Student: The target is a DUF4259 domain-containing protein from Planctomycetota: MGSWGPGIFDNDAARDHLFEVTRELADQVEQALADATALKLTGKTTTNAELAETLDAVLPNIEIICVLHESLGGGFLPEPESAAEWQSQFEQLAETSTAERRDVIRETFERLLRLAEQCWEE
The starting binder is this nanobody: EVQLVESGGGLVQAGGSLRLSCAASGFTSRNYITYWYRQAPGKEREWVAAIAYTGLTAYADSVKGRFTISRDNSKNTVYLQMNSLKPEDTAVYYCNVGLYDGKTWIDDYWGQGTQVTVSS

Structure prediction before any mutation:
């Protein structure tokens, strides 16, 4: 178990913890998207606007993942293909949102995708 | 070995309220949706409401605004709050759980049903 400085995150144990915390945030996003998809496939669907209301609860997870990665240089990031798929699903569910809200959602996922592409290239 | 037990049915006057419960046990994943269906005598079973593990909900048009589905994950229990009840709501109410993996339905389970009778 390595350590390279006096900072709270200057060791492998703290970095593993960061990864686990951010992995859980990502798992919540995936579960919410899976549930939304399953409901739509029943043919007994709510509108996209109603589904989007619940998904608003997990959008901050994307922002948190990005901020933690940029600030600490680590944590879980999805594969680029997964990040792109998440973006497509959230944008589809936000079709009835304001143009301003849709722009914020797009920009948030573009930020995630850039981080994921840089990470997974290596 | 998923098991579902409904409760809370009974007789109520029109305009009244009832709360149904569906207690579940035996789940091994979060990939499931819980439904309420109802069946009146001589009619086909009809869907009423659904709730996913994450709290996403859906309602049939005939009950929107009057019925509320909710869940308590600590008790593995789903509730159906029925307000402004009408004689047309009289039926046996069934809890149903559908399991899924990705986009595929794997299996489903049904409770025994609970009778709701709304008198005029």
């Amino acid at each position: 178990m390595g350590s390279w400085g006096p900072g709270i995150f200057d060791n492998d144990a703290a970095r593993d913890h960061l990864f686990e915390v951010t992995r859980e945030l990502a798992d919540q996003v995936e579960q919410a998207l899976a549930d939304a998809t399953a409901l739509k496939l029943t043919g007994k669907t709510t509108t996209n606007a109603e589904l989007a209301e619940t998904l608003d609860a997990v959008l901050p997870n994307i922002e948190i993942i990005c901020v933690l990665h940029e600030s600490l240089g680590g944590g879980f990031l999805p594969e680029p293909e997964s990040a792109a798929e998440w973006q497509s699903q959230f944008e589809q569910l936000a079709e009835t949102s304001t143009a301003e809200r849709r722009d914020v959602i797009r920009e948030t996922f573009e930020r995630l995708l850039r981080l994921a592409e840089q990470c997974w290239e290596e | 070995e998923v098991q579902l037990v409904e409760s809370g049915g009974g007789l109520v006057q029109a305009g009244g309220s009832l709360r149904l419960s569906c207690a579940a046990s035996g789940f091994t994943s979060r990939n499931y949706i819980t439904y309420w269906y109802r069946q009146a005598p001589g009619k086909e079973r009809e869907w009423v409401a659904a709730i996913a593990y994450t709290g996403l909900t859906a309602y049939a048009d005939s009950v929107k605004g009057r019925f509320t589905i909710s869940r308590d994950n600590s008790k593995n229990t789903v509730y159906l709050q029925m307000n402004s009840l009408k004689p047309e709501d009289t039926a046996v109410y069934y809890c149903n759980v559908g399991l899924y993996d990705g986009k595929t339905w794997i299996d489903d389970y049904w409770g025994q049903g609970t009778q709701v009778t709304v008198s005029s």
Where do they meet?

Tutor: On a mostly helical site spanning target residues E24 to T54, with a loop at K44 to T47. Numbering runs sequentially along each chain, without an antibody scheme. Every structure and binding outcome here is a model's prediction, not a measurement.

Student: The first step mutates the binder's CDR2 with T54M and L56K. What happens?

Tutor: The pair is predicted to diminish binding. Binder T54 hydrogen-bonds to target D35, while L56 rests against target A36, L39, L51 and T54. Losing a hydroxyl and putting a charge on that largely nonpolar patch may both hurt. The model cannot place the variant reliably, and the start remains the parent sequence.

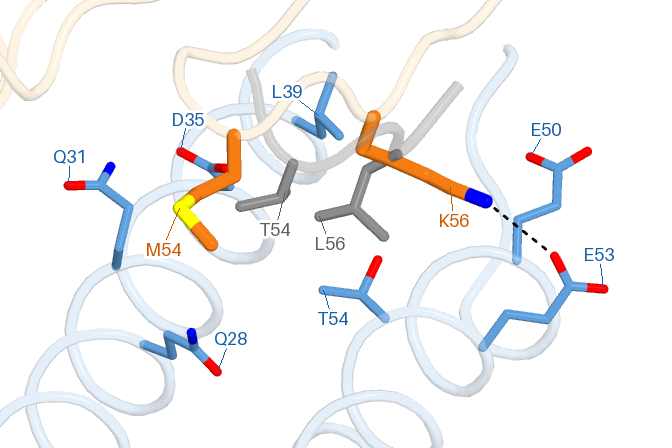
L56K and T54M near target D35, L39 and T54, with old side chains gray, new ones orange and target residues blue. The close-ups each come from a single predicted structure, whose polar contacts are dashed; the text goes by what most predictions agree on, which may be fewer bonds.

Student: What about I33R in CDR1 with L56A?

Tutor: This variant is predicted to bind more weakly, so it is dropped. Binder I33 covers target A38 and L39. No clear complex emerges, but arginine plausibly suits those nonpolar residues poorly, and alanine is short for the patch under L56.

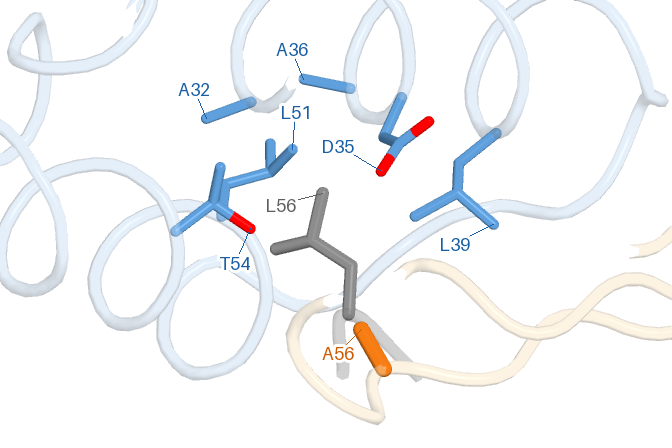
L56A beside target A36, L39, L51 and T54.

Student: And L56F with T57K?

Tutor: They are predicted to boost binding, and both enter the parent sequence. The binder's F56 ring gives up target L39 but adds A32 and D35, perhaps covering the patch better. K57, like the threonine it replaces, only grazes the target. Binder Y53 also gains a backbone hydrogen bond to target D35.

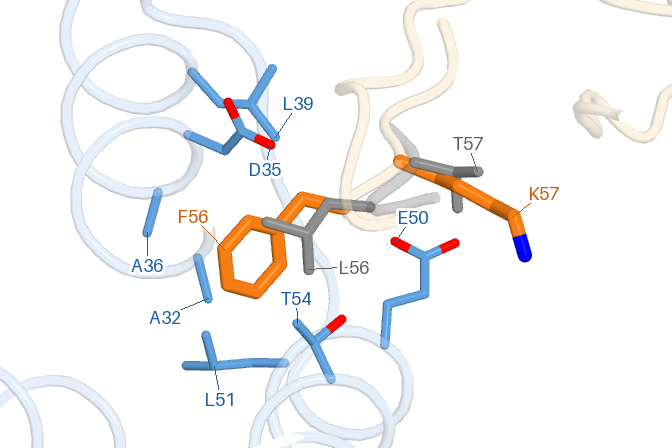
L56F and T57K near target A32, D35, E50 and L51.

Student: How do Y35D, A58G and Y100K fare?

Tutor: The variant is far less likely to bind, by the model, and is set aside. Binder Y35 touches target T42, A58 touches K44, and Y100 in CDR3 lies on A34 and A38 amid several hydrogen bonds. Removing two rings and a methyl probably strips too much surface, though the new arrangement is unresolved.

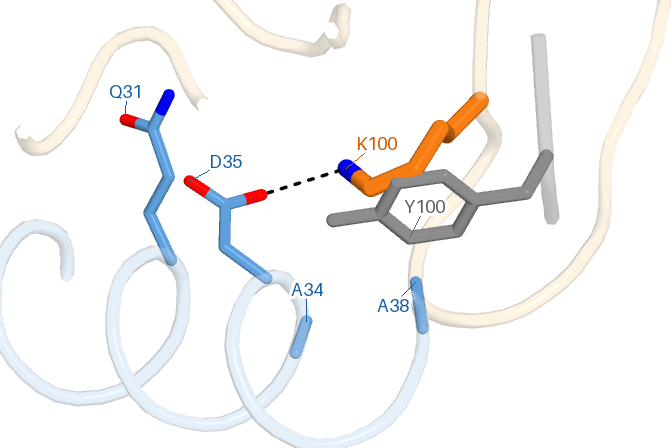
Y100K near target Q31, A34, D35 and A38.

Student: Suppose it is K57A with Y100L?

Tutor: That is predicted to diminish binding sharply, so the parent sequence stays. Binder K57 makes little contact, which points suspicion at Y100. Leucine is hydrophobic but has no flat face to lay on the target's alanines. With no settled pose, that remains an inference.

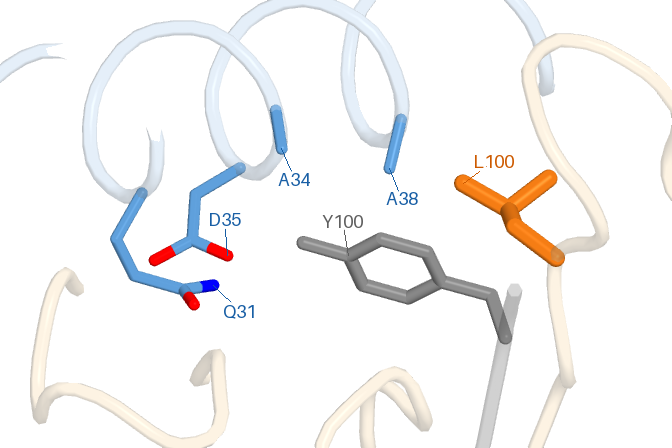
Y100L beside target A34, D35 and A38.

Student: What of Y53R and W105N?

Tutor: They are predicted to make binding much weaker and are discarded. Binder Y53 bonds to target D35 through its backbone, which arginine could also do. W105 covers target A38 and T42, a job small, polar asparagine seems unsuited to. The model finds no dependable fit.

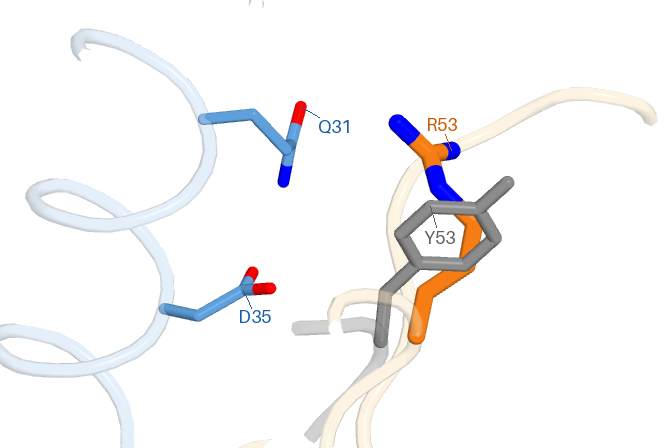
Y53R near target Q31 and D35.

Student: Then T54S with Y100F?

Tutor: This design is predicted to bind more tightly and becomes the parent sequence. Binder S54 keeps both the side-chain and backbone hydrogen bonds to target D35. F100 loses the tyrosine's hydrogen bonds yet still lies on target A34 and A38, suggesting that the ring matters more than its hydroxyl. Binder Y35 and K57 also pick up target K44 and E50, respectively.

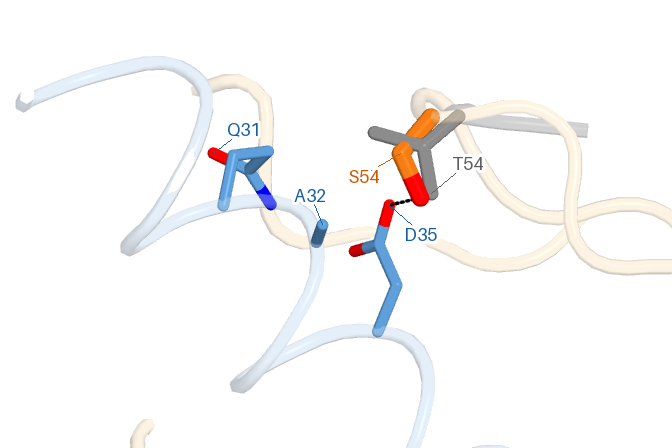
T54S beside target Q31, A32 and D35.

Student: What do R30A, F56I and K103F do?

Tutor: Together they are predicted to diminish binding greatly, and none is kept. Binder R30 forms a salt bridge with target E24, which alanine cannot. The F56 ring goes too, as does K103, which leans on target T37 and L41. No convincing complex remains to apportion blame.

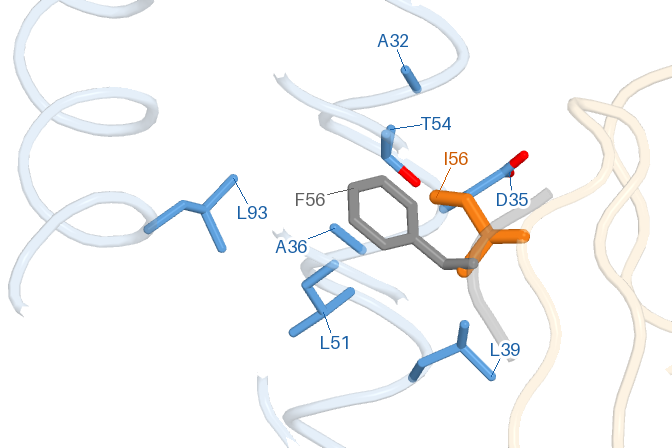
F56I among target A32, A36, L39 and L51.

Student: And F56M with Y59G?

Tutor: The pair is more likely to bind, by the model, and is carried forward. Binder M56 nestles against target A36, L39 and T54, fewer residues than the ring reaches. G59 gives up the tyrosine's contact with target E50 and just brushes T45. These contacts don't explain the gain.

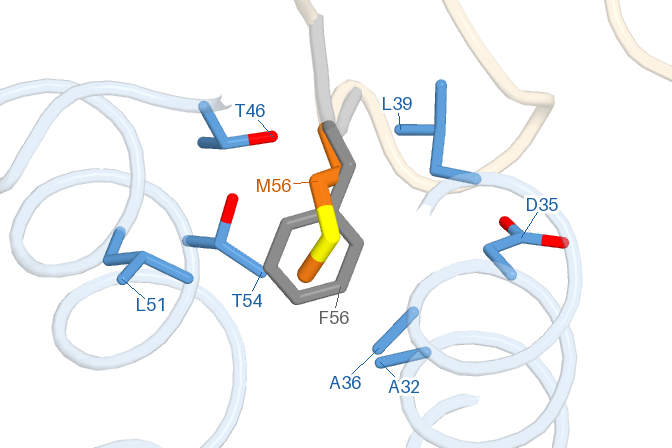
F56M near target A36, L39, L51 and T54.

Student: What if both positions revert, with S54T and K57T?

Tutor: The variant is predicted to bind far more weakly, so S54 and K57 stay. Binder T54 still bonds to target D35, but T57 loses the backbone hydrogen bond to target T46 and the contact with E50. The binder's salt bridge to target E24 and two contacts with K44 also vanish, suggesting that the whole nanobody shifts.

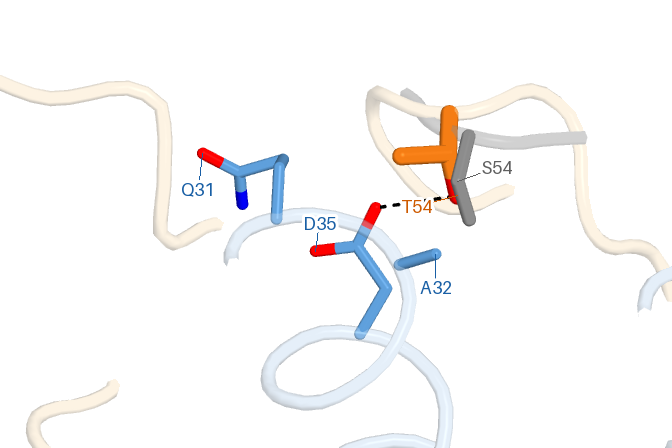
S54T beside target Q31, A32 and D35.

Student: How about S54W and G55A?

Tutor: They are predicted to diminish binding heavily and are rejected. Binder S54 sits close against target A32 and D35, where tryptophan probably lacks room and cannot copy the hydroxyl's bond. G55 hardly reaches the target. The variant's position is left uncertain.

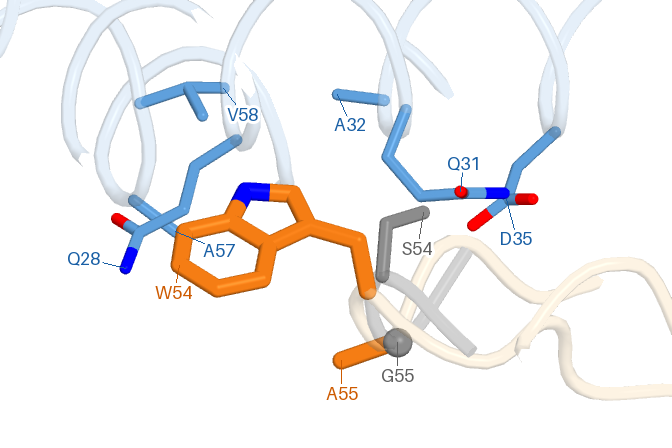
S54W and G55A near target Q31, A32 and D35.

Student: What comes of A52T, G55R and M56F?

Tutor: The trio is predicted to boost binding and joins the parent sequence. Binder T52 adds a hydrogen bond to target D35, where alanine offers only contact. R55 bonds through its backbone to target T54, and F56 again spreads across A32, D35, A36, L51 and T54. Binder S54 gains a bond to target A32's backbone, although K57 leaves E50. No single mutation can claim the credit.

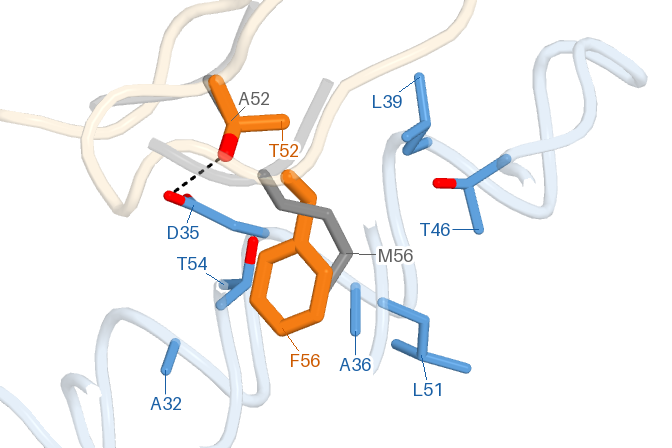
M56F and A52T near target D35, A36, L39 and L51.

Student: And A50E with F56D?

Tutor: That design is much less likely to bind, by the model, and goes no further. Binder E50 and D56 gain hydrogen bonds to target T42 and T54, respectively, but the ring's coverage shrinks and the backbone bonds from R55 and K57 disappear. Burying carboxylates on an already acidic target probably costs more than the new bonds return.

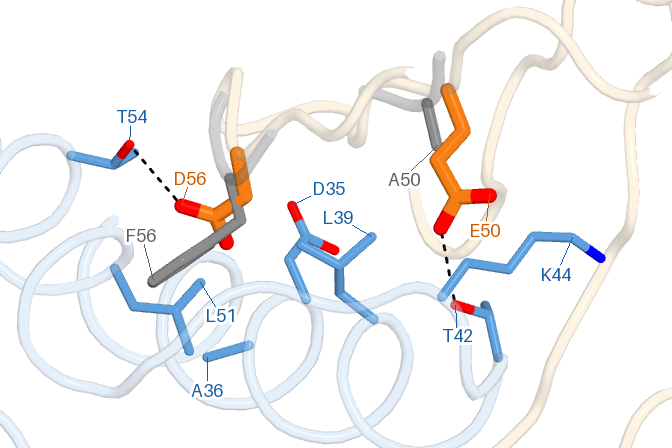
F56D and A50E near target D35, L39, T42 and T54.

Student: What about Y35T and T52Q?

Tutor: Binding is predicted to be much weaker, leaving the parent sequence unchanged. Binder Y35 reaches target K44, which threonine may be too short to do. Glutamine may be too long for T52's place beside target D35. The model gives no trustworthy structure to check either idea.

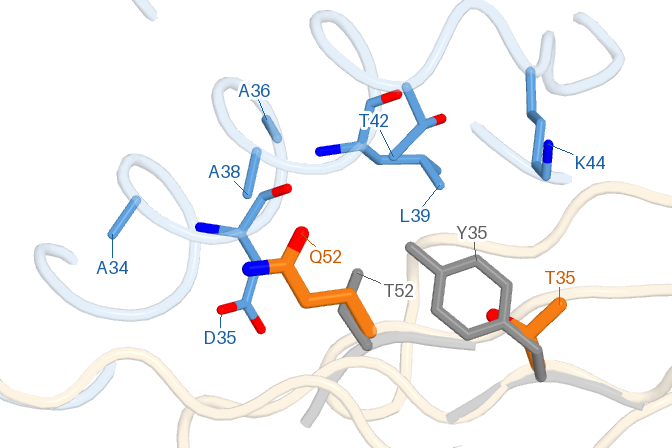
T52Q and Y35T, laid onto the parent sequence's pose, near target D35, L39 and K44.

Student: Suppose it is Y53Q and S54Q?

Tutor: They are predicted to diminish binding markedly and are not kept. Both binder residues donate backbone hydrogen bonds to target D35, and S54 adds its hydroxyl. No firm pose emerges, but as with methionine and tryptophan, a long side chain at 54 may crowd this arrangement.

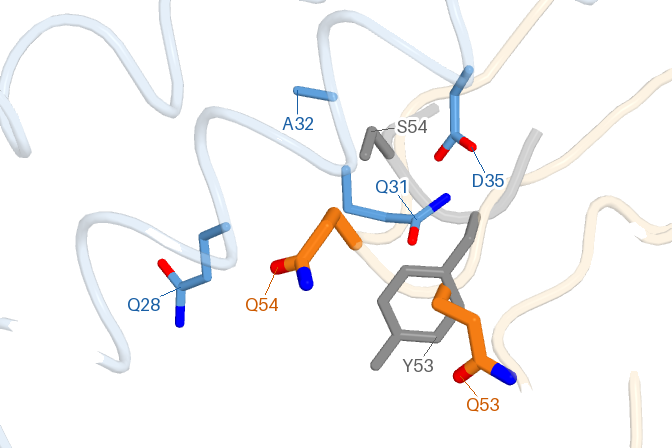
S54Q and Y53Q near target Q31, A32 and D35.

Student: How do F56Y and K57R compare?

Tutor: The variant is predicted to bind more weakly, so F56 and K57 remain. Binder Y56 touches the same residues as phenylalanine, while R57 keeps the bond to target T46 and adds contact with E50 and a salt bridge to E53. The contacts don't account for the loss, though burying the tyrosine's hydroxyl might.

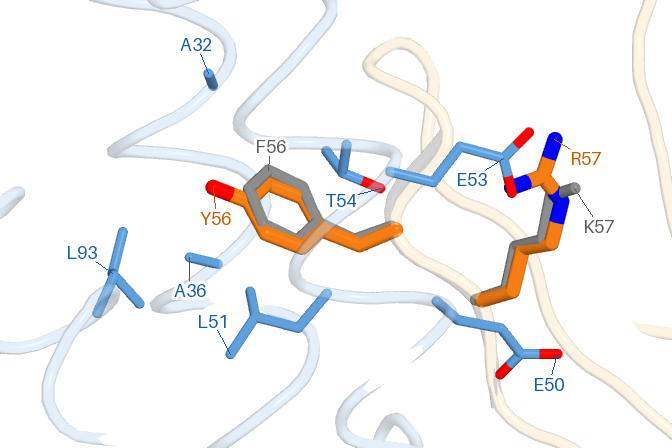
F56Y and K57R near target A36, E50, L51 and E53.

Student: And R30L with G59F?

Tutor: This pair is far less likely to bind, by the model, and is dropped. Leucine cannot replace binder R30's salt bridge to target E24, and phenylalanine adds bulk where G59 skims target T45. Lacking a clear complex, either could be responsible.

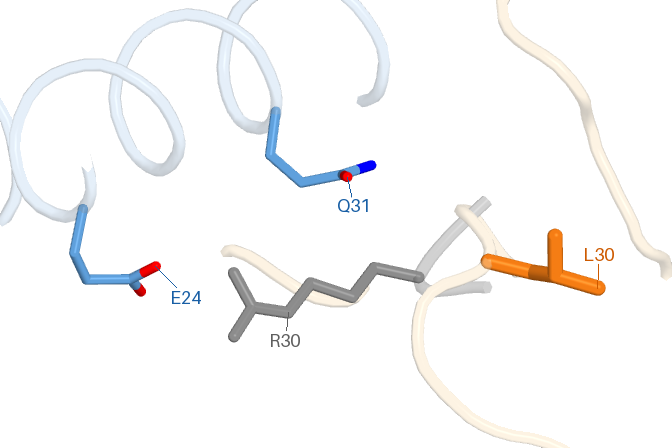
R30L, laid onto the parent sequence's pose, near target E24 and Q31.

Student: What happens with R30S and A50P?

Tutor: They are predicted to diminish binding severely, and the parent sequence stands. Serine also forfeits the salt bridge to target E24. Binder A50 only lightly meets target L39 and K44, but proline could distort its strand. The model settles on no placement.

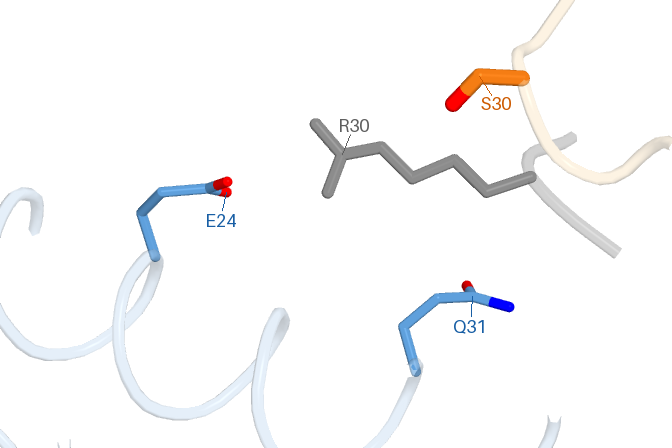
R30S, laid onto the parent sequence's pose, near target E24 and Q31.

Student: Which design comes out best overall?

Tutor: The one carrying A52T, T54S, G55R, L56F, T57K, Y59G and Y100F. It has a confidently modelled interface and is predicted to bind far more tightly than the start: EVQLVESGGGLVQAGGSLRLSCAASGFTSRNYITYWYRQAPGKEREWVAAITYSRFKAGADSVKGRFTISRDNSKNTVYLQMNSLKPEDTAVYYCNVGLFDGKTWIDDYWGQGTQVTVSS

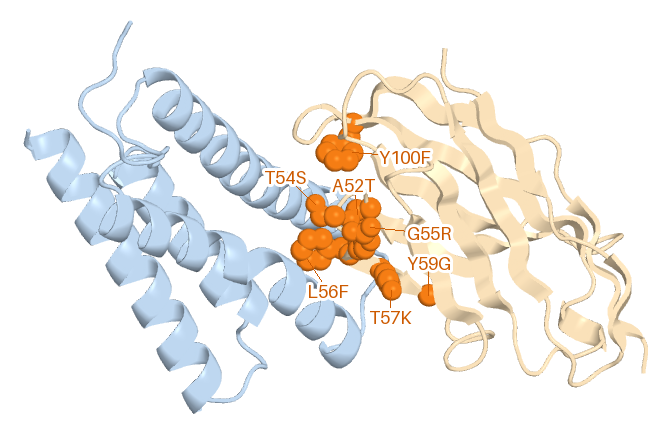
The whole final complex, with the target pale blue, the binder pale orange and side chains that differ from the start as orange spheres.

Student: So what does this target want?

Tutor: The predictions favor small hydroxyl side chains at binder positions 52 and 54, which join the CDR2 backbone in bonding to target D35. They favor phenylalanine at 56, or methionine in one setting, over the patch around target A36. Binder I33, F100 and W105 supply nonpolar cover around target A38, with a ring apparently preferred at 100. Binder R30 pairs with target E24, Y35 meets K44, and K57 holds T46 through its backbone.

They argue against long side chains at 52 or 54, charges on the nonpolar patches, and losing R30 or the CDR3 rings. Because the mutations come in groups, each preference is an inference, and extra polar contacts alone do not guarantee better predicted binding.